# Shaping a nanobody against the chaperone FliS

The target is FliS, a flagellar export chaperone from Desulfuribacillus alkaliarsenatis. Its site is helical and mixes nonpolar side chains with polar and charged ones. The binder is a 115-residue nanobody.

Target sequence: MKPEEITLLLYQALTKNIEDSIQAIKRKDFGKANQKLQRSNEIVERLGVGINYEAGVIADQLHVLYNYMSDKLFQANVRKDIETCEEVLKITNRIADGWIQSMASHKSGSKLNQAIKKKSSYEEQLDFNMENDKAGYKKSI

Starting binder: QVQLVESGGALVQPGGSLRLSCAASGFTSRPPVVRWYRQAPGKEREWVAGMITLINLTSYEDSVKGRFTISRDDARNTVYLQMNSLKPEDTAVYYCNVYDGRDYWGQGTQVTVSS

The predicted pose of the binder on its target:
Amino acid sequence: MKPEEITLLLYQALTKNIEDSIQAIKRKDFGKANQKLQRSNEIVERLGVGINYEAGVIADQLHVLYNYMSDKLFQANVRKDIETCEEVLKITNRIADGWIQSMASHKSGSKLNQAIKKKSSYEEQLDFNMENDKAGYKKSI
Amino acid sequence: QVQLVESGGALVQPGGSLRLSCAASGFTSRPPVVRWYRQAPGKEREWVAGMITLINLTSYEDSVKGRFTISRDDARNTVYLQMNSLKPEDTAVYYCNVYDGRDYWGQGTQVTVSS
């Protein structure tokens, strides 16, 4: 699978897990909400590992933005707060829309898109199955 | 050392306009999350506006939507709050906030809207 396709799958999985967490909160299924928000944080961590730092200062800014998203997902999970989930969803969609447009035009796009693009050492993201919740894998990093 | 300095607060009549500035220094890169808060006498500090700078995503508290605009000048490392159609209830000390893994606050600038 191409690196840009893996990145798209991660954004799609992130969006889906946040959306599922919102629905779980609305129906007061807090066990499911916890599961989906923890998974969302794992996906954000994977996106952070994949940052291409050859993009320069933009890559550092993307790292900080992913950390912001992770902090907010943690807060949302502790508080079961739909508004905080929706904030992270808006950020995710804005980033993903820029990425999708870059893929559709077959251009390298902005410096932001260059920072998002996974390099050739994306085997760790390939090993990241969207449905795989191995806790030991997370700790080994 | 990180430092935030607000300016532009003044006394204005209802319906008037002001632009607040927040000069940021000591950051190694563009601040990723910038916000404005305000605190009226006897009230808690409340969020007014925010921006995720990397993706230019802005958001506003409901009572200021359409009247206030957050923006930034990357060359001057300065964040602005343009305030139009000012009302007496906008009277407060306005604070700049930056998040880059830690929260940083300015000293505040006083805005007074009165006849």
């Amino acid at each position: 699978m191409k690196p840009e396709e893996i990145t798209l799958l991660l954004y799609q999985a992130l969006t889906k897990n946040i959306e599922d967490s919102i629905q779980a909160i609305k129906r007061k299924d807090f066990g499911k909400a916890n599961q989906k928000l923890q998974r969302s944080n794992e996906i954000v961590e994977r996106l952070g590992v994949g940052i291409n730092y050859e993009a320069g200062v933009i890559a550092d800014q993307l790292h900080v933005l992913y950390n912001y998203m992770s902090d907010k997902l943690f807060q949302a999970n502790v508080r079961k707060d739909i508004e905080t989930c929706e904030e992270v969803l808006k950020i995710t969609n804005r980033i993903a829309d820029g990425w999708i447009q870059s893929m559709a035009s077959h251009k390298s796009g902005s410096k932001l898109n260059q920072a998002i693009k996974k390099k050739s050492s994306y085997e760790e993201q390939l090993d990241f199955n969207m449905e795989n919740d191995k806790a030991g894998y997370k700790k080994s990093i | 050392q990180v430092q935030l300095v607000e300016s532009g607060g003044a006394l204005v009549q209802p319906g008037g306009s002001l632009r607040l500035s927040c000069a940021a220094s000591g950051f190694t890169s563009r601040p990723p999350v910038v916000r404005w808060y305000r605190q009226a006498p006897g009230k808690e500090r409340e969020w007014v506006a925010g921006m995720i700078t990397l993706i230019n995503l802005t958001s506003y508290e409901d009572s200021v939507k359409g009247r206030f605009t957050i923006s930034r000048d990357d060359a001057r490392n300065t964040v602005y709050l343009q305030m139009n159609s000012l009302k007496p209830e906008d009277t407060a000390v306005y604070y700049c906030n930056v998040y880059d893994g830690r929260d940083y606050w300015g000293q505040g600038t006083q805005v007074t809207v009165s006849s």

Numbering runs sequentially along each chain, not by an antibody scheme. All structures and outcomes here are computed, with no experimental check.

At the start, the binder's CDR2 loop lies against a target surface that includes Ile58, Leu62, Leu65, Ile91 and Arg94, while CDR1 and CDR3 meet target Val64, Tyr68 and Asp71. Every edit is made in the binder, on the best design so far, called the template.

## Trial 1: D100W

Does D100W strengthen, weaken or preserve predicted binding?

Prediction: It strengthens it greatly, and the variant becomes the template. In CDR3, Asp100 only grazes target Val64, whereas Trp100 packs against it. Binder Pro32 also gains target Gln61, and binder Tyr99 gains Asn67. A broad ring probably suits the nonpolar valine better than a carboxylate does.

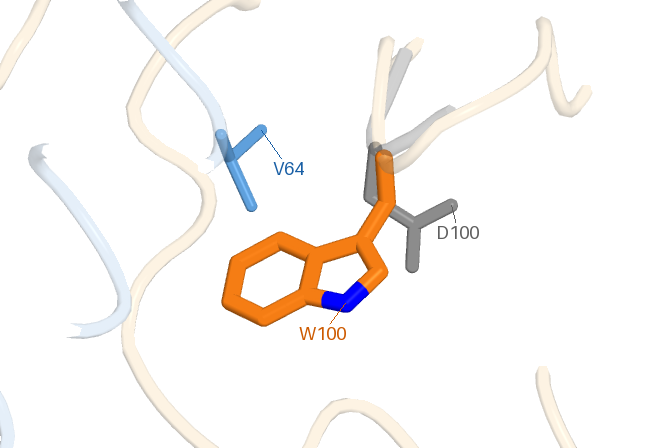
D100W beside target Val64, with the old side chain gray, the new one orange and target residues blue. Throughout, dashed lines are the polar contacts of just the one model drawn; a bond that most other predictions lack is treated as absent in the text.

## Trial 2: L57G and Y99V

Do L57G and Y99V loosen the modelled hold?

Prediction: Yes, severely. In the template, Leu57 rests on target Lys90 and Ile91, while Tyr99 lies against target Val64, Asn67 and Tyr68 and hydrogen-bonds to Asp71. The variant has no reliable pose. Both edits remove packing surface, so either could be responsible.

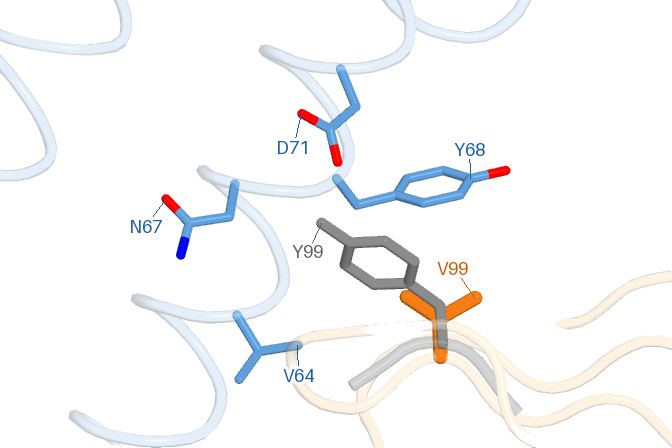
Y99V overlaid on the template's pose, with target Val64, Asn67, Tyr68 and Asp71.

## Trial 3: L54I and Y99G

Would L54I with Y99G be a step backward?

Prediction: Yes, a long one, with no convincing placement of the binder. Leu54 in CDR2 nestles among target Ile58, Gln61, Leu62, Leu65 and Leu112. Isoleucine keeps its size and nonpolar character, while glycine removes the whole Tyr99 side chain, making Y99G the likelier cause.

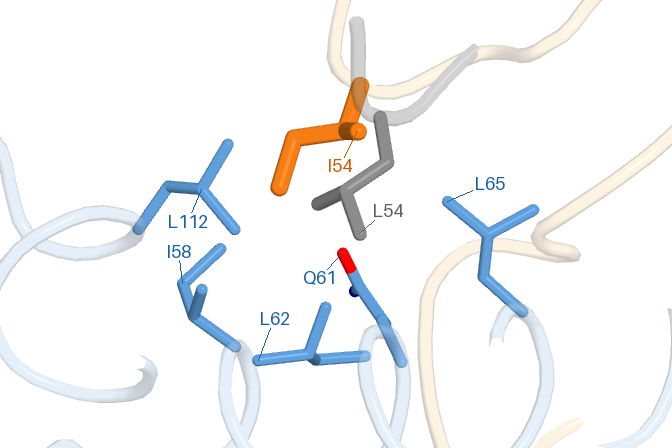
L54I overlaid on the template's pose, among target Ile58, Gln61, Leu62, Leu65 and Leu112.

## Trial 4: S29F and G101N

Are S29F and G101N bad news for predicted binding?

Prediction: Yes, it suffers badly, and the pose becomes uncertain. Template Ser29 hydrogen-bonds to target Gln61, and Gly101 brushes target Val64. Phenylalanine cannot make that side-chain bond, and asparagine may constrain CDR3, but their effects are not separated.

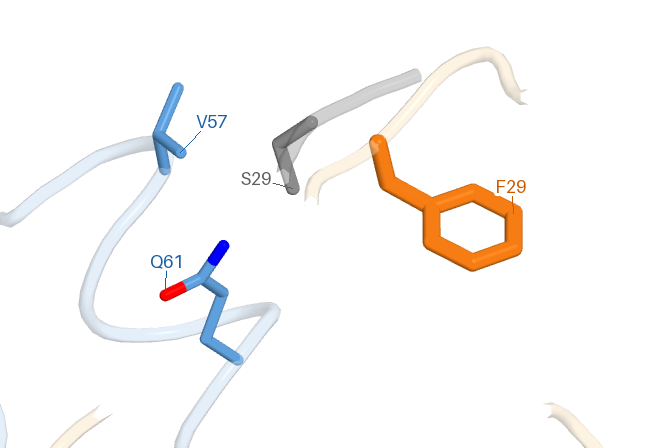
S29F near target Val57 and Gln61.

## Trial 5: I55V and Y99V

What do I55V and Y99V do to predicted affinity?

Prediction: They reduce it sharply. Val55 keeps its packing and backbone hydrogen bond with target Arg94 but loses Ile91 and Ile95. Val99 retains only target Tyr68. Although binder Trp100 gains target Gln61, the shorter side chains appear to leave both patches poorly covered.

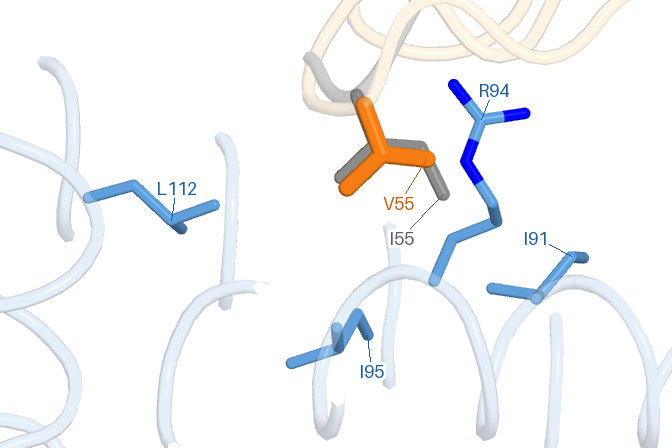
I55V with target Ile91, Arg94, Ile95 and Leu112.

## Trial 6: V33K

Is V33K beneficial, detrimental or neutral?

Prediction: Highly detrimental. Val33 in CDR1 sits against target Tyr68, and with lysine no dependable pose emerges. A long, positive side chain plausibly fits poorly here, especially with target Lys72 nearby.

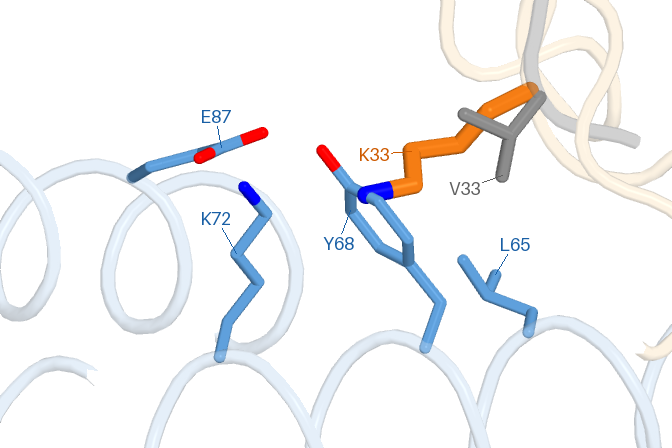
V33K overlaid on the template's pose, with target Leu65, Tyr68, Lys72 and Glu87.

## Trial 7: S29D and N56A

Do S29D and N56A strengthen, weaken or preserve modelled binding?

Prediction: They weaken it greatly, leaving the pose unresolved. Aspartate puts a charge where Ser29 meets target Gln61. Asn56 bonds to target Arg94 through its backbone, which alanine could also do, although the loop's shape might change. The cause remains open.

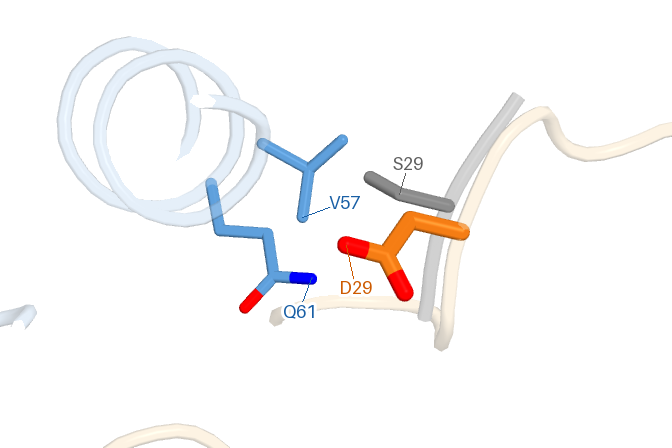
S29D overlaid on the template's pose, near target Val57 and Gln61.

## Trial 8: R35K and S59E

Do R35K and S59E reduce the predicted hold?

Prediction: No, it becomes firmer, and both edits enter the template. Like Arg35, Lys35 sits near the positive target Lys72, but it adds a hydrogen bond to Tyr68 and a salt bridge to Glu87. Ser59 has no stable contact, whereas Glu59 forms a salt bridge with target Lys90. Better charge pairing may outweigh some packing lost by binder Leu54 and Leu57, though neither edit is tested alone.

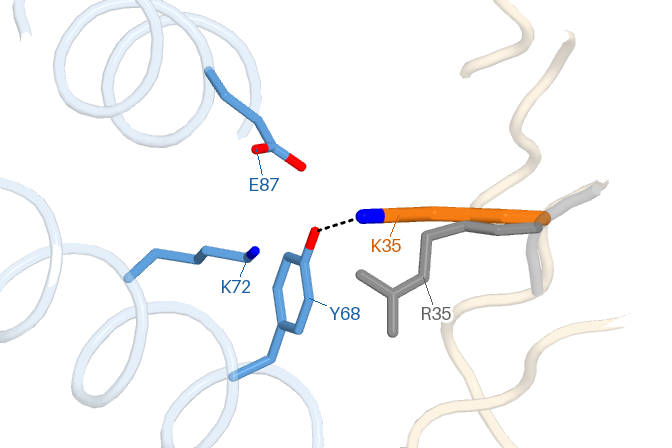
R35K with target Tyr68, Lys72 and Glu87.

## Trial 9: P32L and N56D

Would P32L with N56D set the binder back?

Prediction: Yes, binding worsens. Leu32 touches target Val64 and Leu65 just as proline does, and Asp56 keeps the backbone bond to target Arg94. Binder Leu57 loses target Lys90, while Leu54 and Ile55 gain target Leu65. These contacts do not clearly explain the decline.

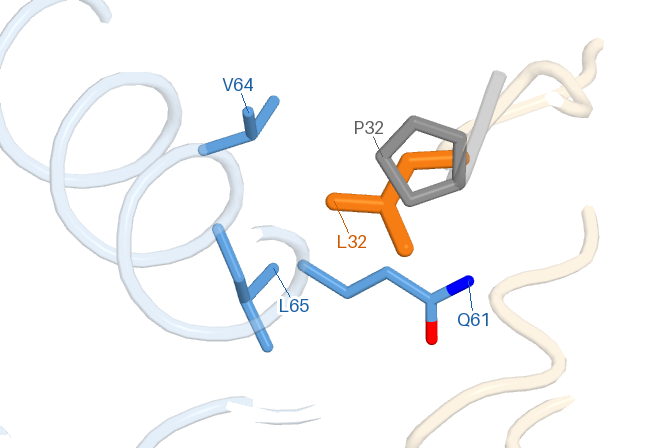
P32L with target Gln61, Val64 and Leu65, the old binder overlaid on the new pose.

## Trial 10: L54A

Is L54A bad news for modelled binding?

Prediction: Yes, very. Ala54 touches target Gln61 and Leu65 but gives up Ile58, Leu62 and Leu112. Binder Lys35 also loses its bond to target Tyr68. A methyl group seems too small to fill this nonpolar pocket.

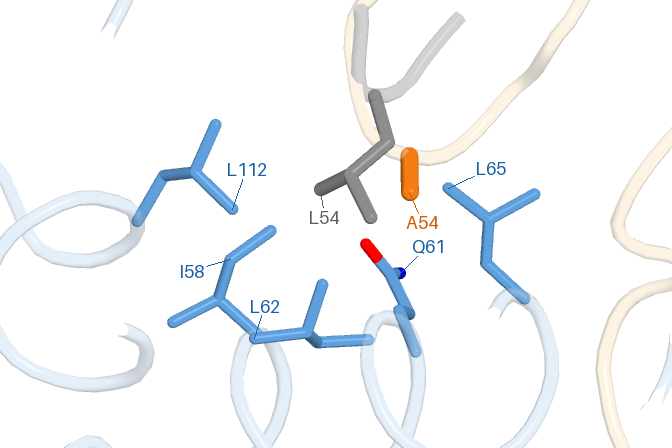
L54A among target Ile58, Gln61, Leu62, Leu65 and Leu112.

## Trial 11: L54I

What does L54I alone do to predicted affinity?

Prediction: It leaves it about the same, and the template keeps leucine. Ile54 retains target Ile58 and Gln61, trading Leu62 and Leu112 for Leu65. The pocket apparently accepts either shape, which supports suspecting Y99G in trial 3.

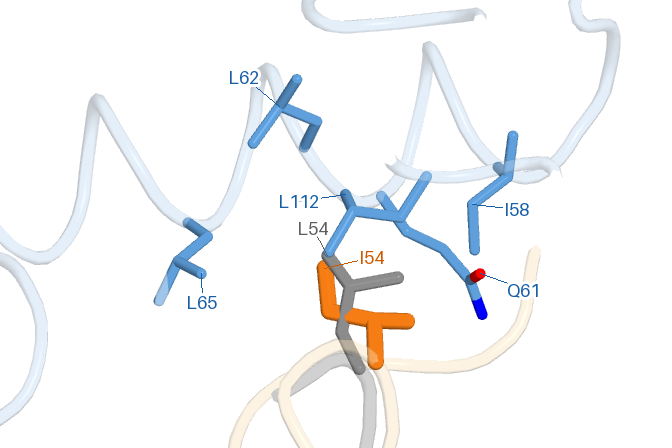
L54I with target Ile58, Gln61, Leu62, Leu65 and Leu112.

## Trial 12: L54I and Y99T

Is L54I with Y99T beneficial, detrimental or neutral?

Prediction: Strongly detrimental. Ile54 still occupies its pocket, but Thr99 hardly reaches target Tyr68 and loses tyrosine's hydrogen bonds to Asp71 and the Asn67 backbone. Binder Lys35 loses its salt bridge too. Since L54I alone is neutral, Y99T is the probable cause: its hydroxyl lacks tyrosine's reach.

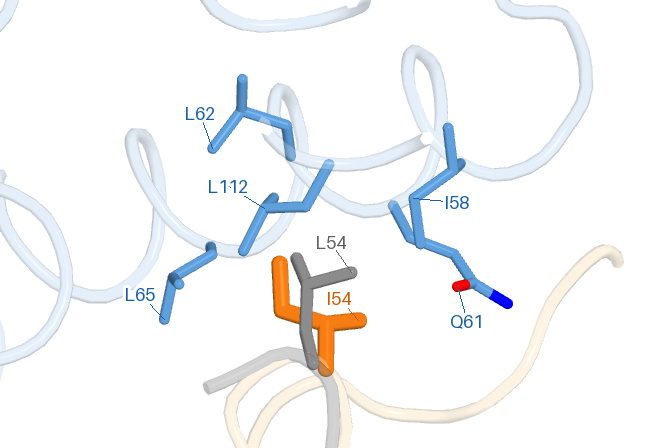
L54I, from the variant with Y99T, among target Ile58, Gln61, Leu62, Leu65 and Leu112.

## Trial 13: L54I and I55W

Do L54I and I55W strengthen, weaken or preserve predicted binding?

Prediction: They weaken it considerably. Ile54 stays in its pocket, but Trp55 leaves target Ile91 and Arg94 for Leu65, Ile95 and Leu112. The binder shifts, and positions 55 and 56 lose their backbone bonds to Arg94. Given trial 11, tryptophan's bulk is the likely problem.

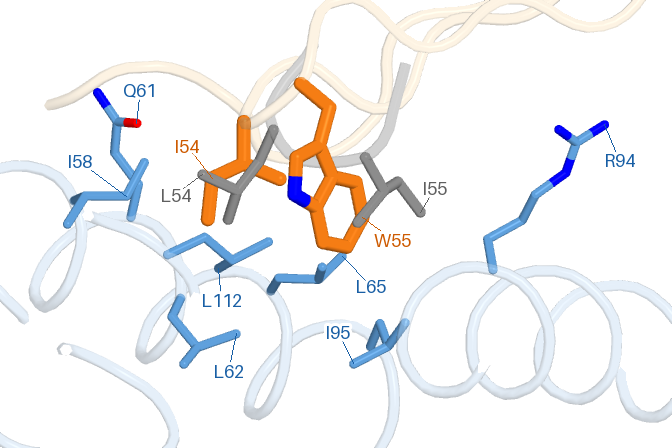
L54I and I55W with target Ile58, Leu62, Leu65, Arg94, Ile95 and neighbouring residues.

## Trial 14: V33N and I52V

Do V33N and I52V loosen the computed hold?

Prediction: Yes, by a lot. Asn33 adds a hydrogen bond to target Tyr68, and Val52 keeps isoleucine's contacts with target Leu65 and Ile91. Yet the pose moves: binder Lys35 loses its bond to Tyr68, and Tyr99 slips off target Val64 and Asn67. Either edit might trigger that shift.

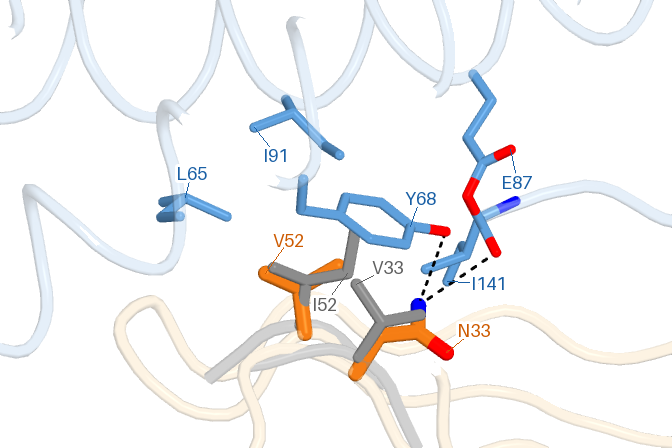
V33N and I52V near target Leu65, Tyr68 and Ile91, the old binder overlaid on the new pose.

## Trial 15: L54Y and Y99F

Would L54Y with Y99F be a step backward?

Prediction: Yes, a large one, and no trustworthy pose results. Tyrosine may crowd the pocket that holds Leu54, while Phe99 lacks the hydroxyl that can bond to target Asp71. The pair cannot show whether a ring alone suffices at 99.

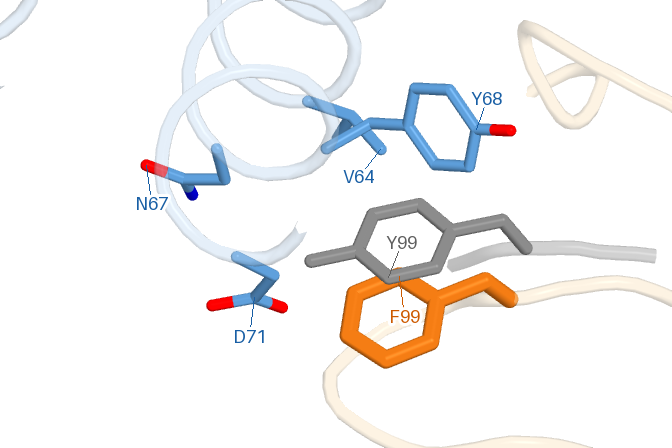
Y99F overlaid on the template's pose, with target Val64, Asn67, Tyr68 and Asp71.

## Trial 16: V33I and V34Y

Are V33I and V34Y bad news for predicted binding?

Prediction: No, it rises, and both edits join the template. Ile33 packs on target Tyr68 as valine does, and position 34 makes no lasting contact either way. Binder Arg30 and Pro32 gain target Gln61, while Lys35 adds packing on Tyr68 but loses its Glu87 salt bridge. CDR1 may settle better, through either edit or both.

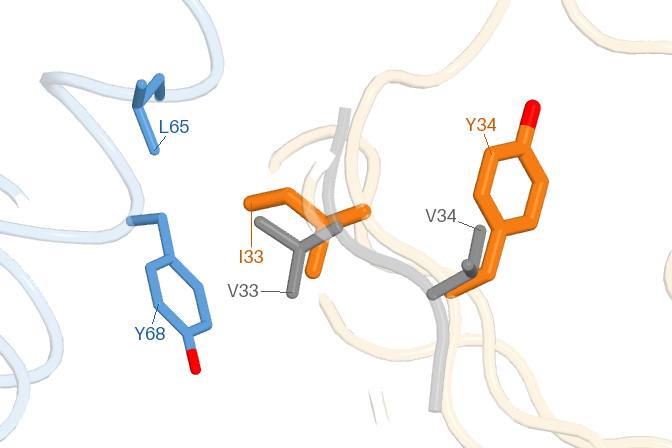
V33I and V34Y with target Leu65 and Tyr68.

## Trial 17: R30K

What does R30K do to predicted affinity?

Prediction: It changes little, so the template keeps arginine. Both residues hydrogen-bond to target Gln61 through the backbone, which probably explains why this conservative swap is tolerated.

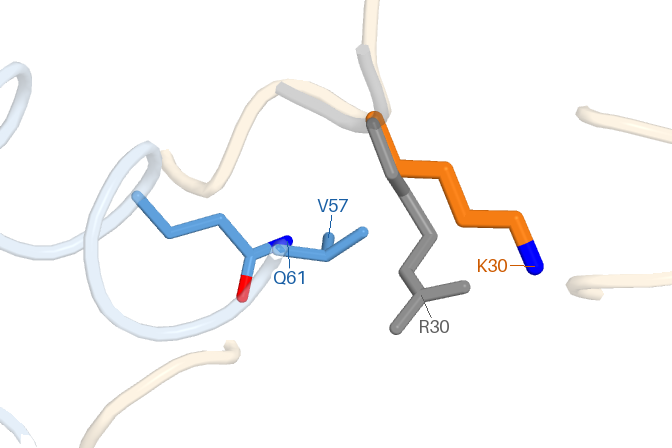
R30K near target Val57 and Gln61.

## Trial 18: Y99L

Is Y99L beneficial, detrimental or neutral?

Prediction: Very detrimental. Leu99 keeps target Tyr68 but loses Val64, Asn67 and the hydrogen bond to Asp71. The binder moves, and its Lys35 leaves Tyr68. This single edit suggests that nonpolar bulk cannot replace tyrosine's ring and hydroxyl.

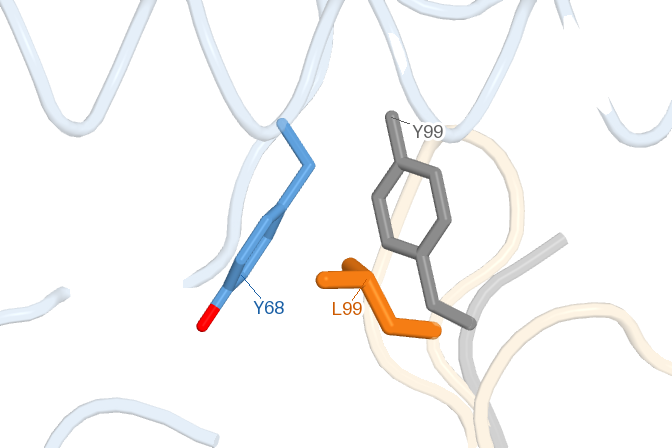
Y99L beside target Tyr68, the old binder overlaid on the new pose.

## What this target wants from a binder

The best design comes from trial 16 and carries V33I, V34Y, R35K, S59E and D100W. It is predicted to bind far better than the start, with a confidently modelled interface.

Final binder: QVQLVESGGALVQPGGSLRLSCAASGFTSRPPIYKWYRQAPGKEREWVAGMITLINLTEYEDSVKGRFTISRDDARNTVYLQMNSLKPEDTAVYYCNVYWGRDYWGQGTQVTVSS

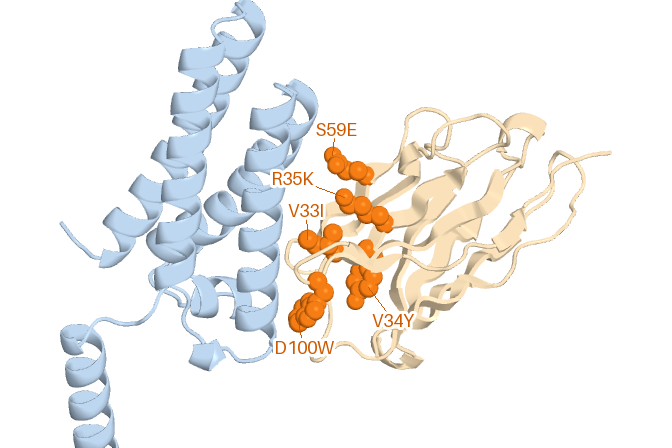
The final complex, with the target pale blue, the binder pale orange and side chains that differ from the start as orange spheres.

In CDR3, the predictions favor Tyr99, spanning target Val64, Asn67 and Tyr68 and bonding to Asp71, alongside Trp100 on Val64.

In CDR2, they favor mid-sized nonpolar side chains: leucine or isoleucine at 54 for the pocket around target Ile58, and isoleucine at 55, whose backbone joins that of Asn56 in holding target Arg94. Binder Ile52 and Leu57 extend the packing, although neither is tested alone.

In CDR1, they favor valine or isoleucine at 33 against target Tyr68. Lys35, beside Tyr68, helps as a pair with CDR2's Glu59, which meets target Lys90. Ile33 likewise helps as a pair with Tyr34.

The predictions argue against replacing Tyr99, shrinking 54 to alanine, enlarging 55 to tryptophan or placing lysine at 33. They also caution against trusting a new hydrogen bond that comes with a displaced interface.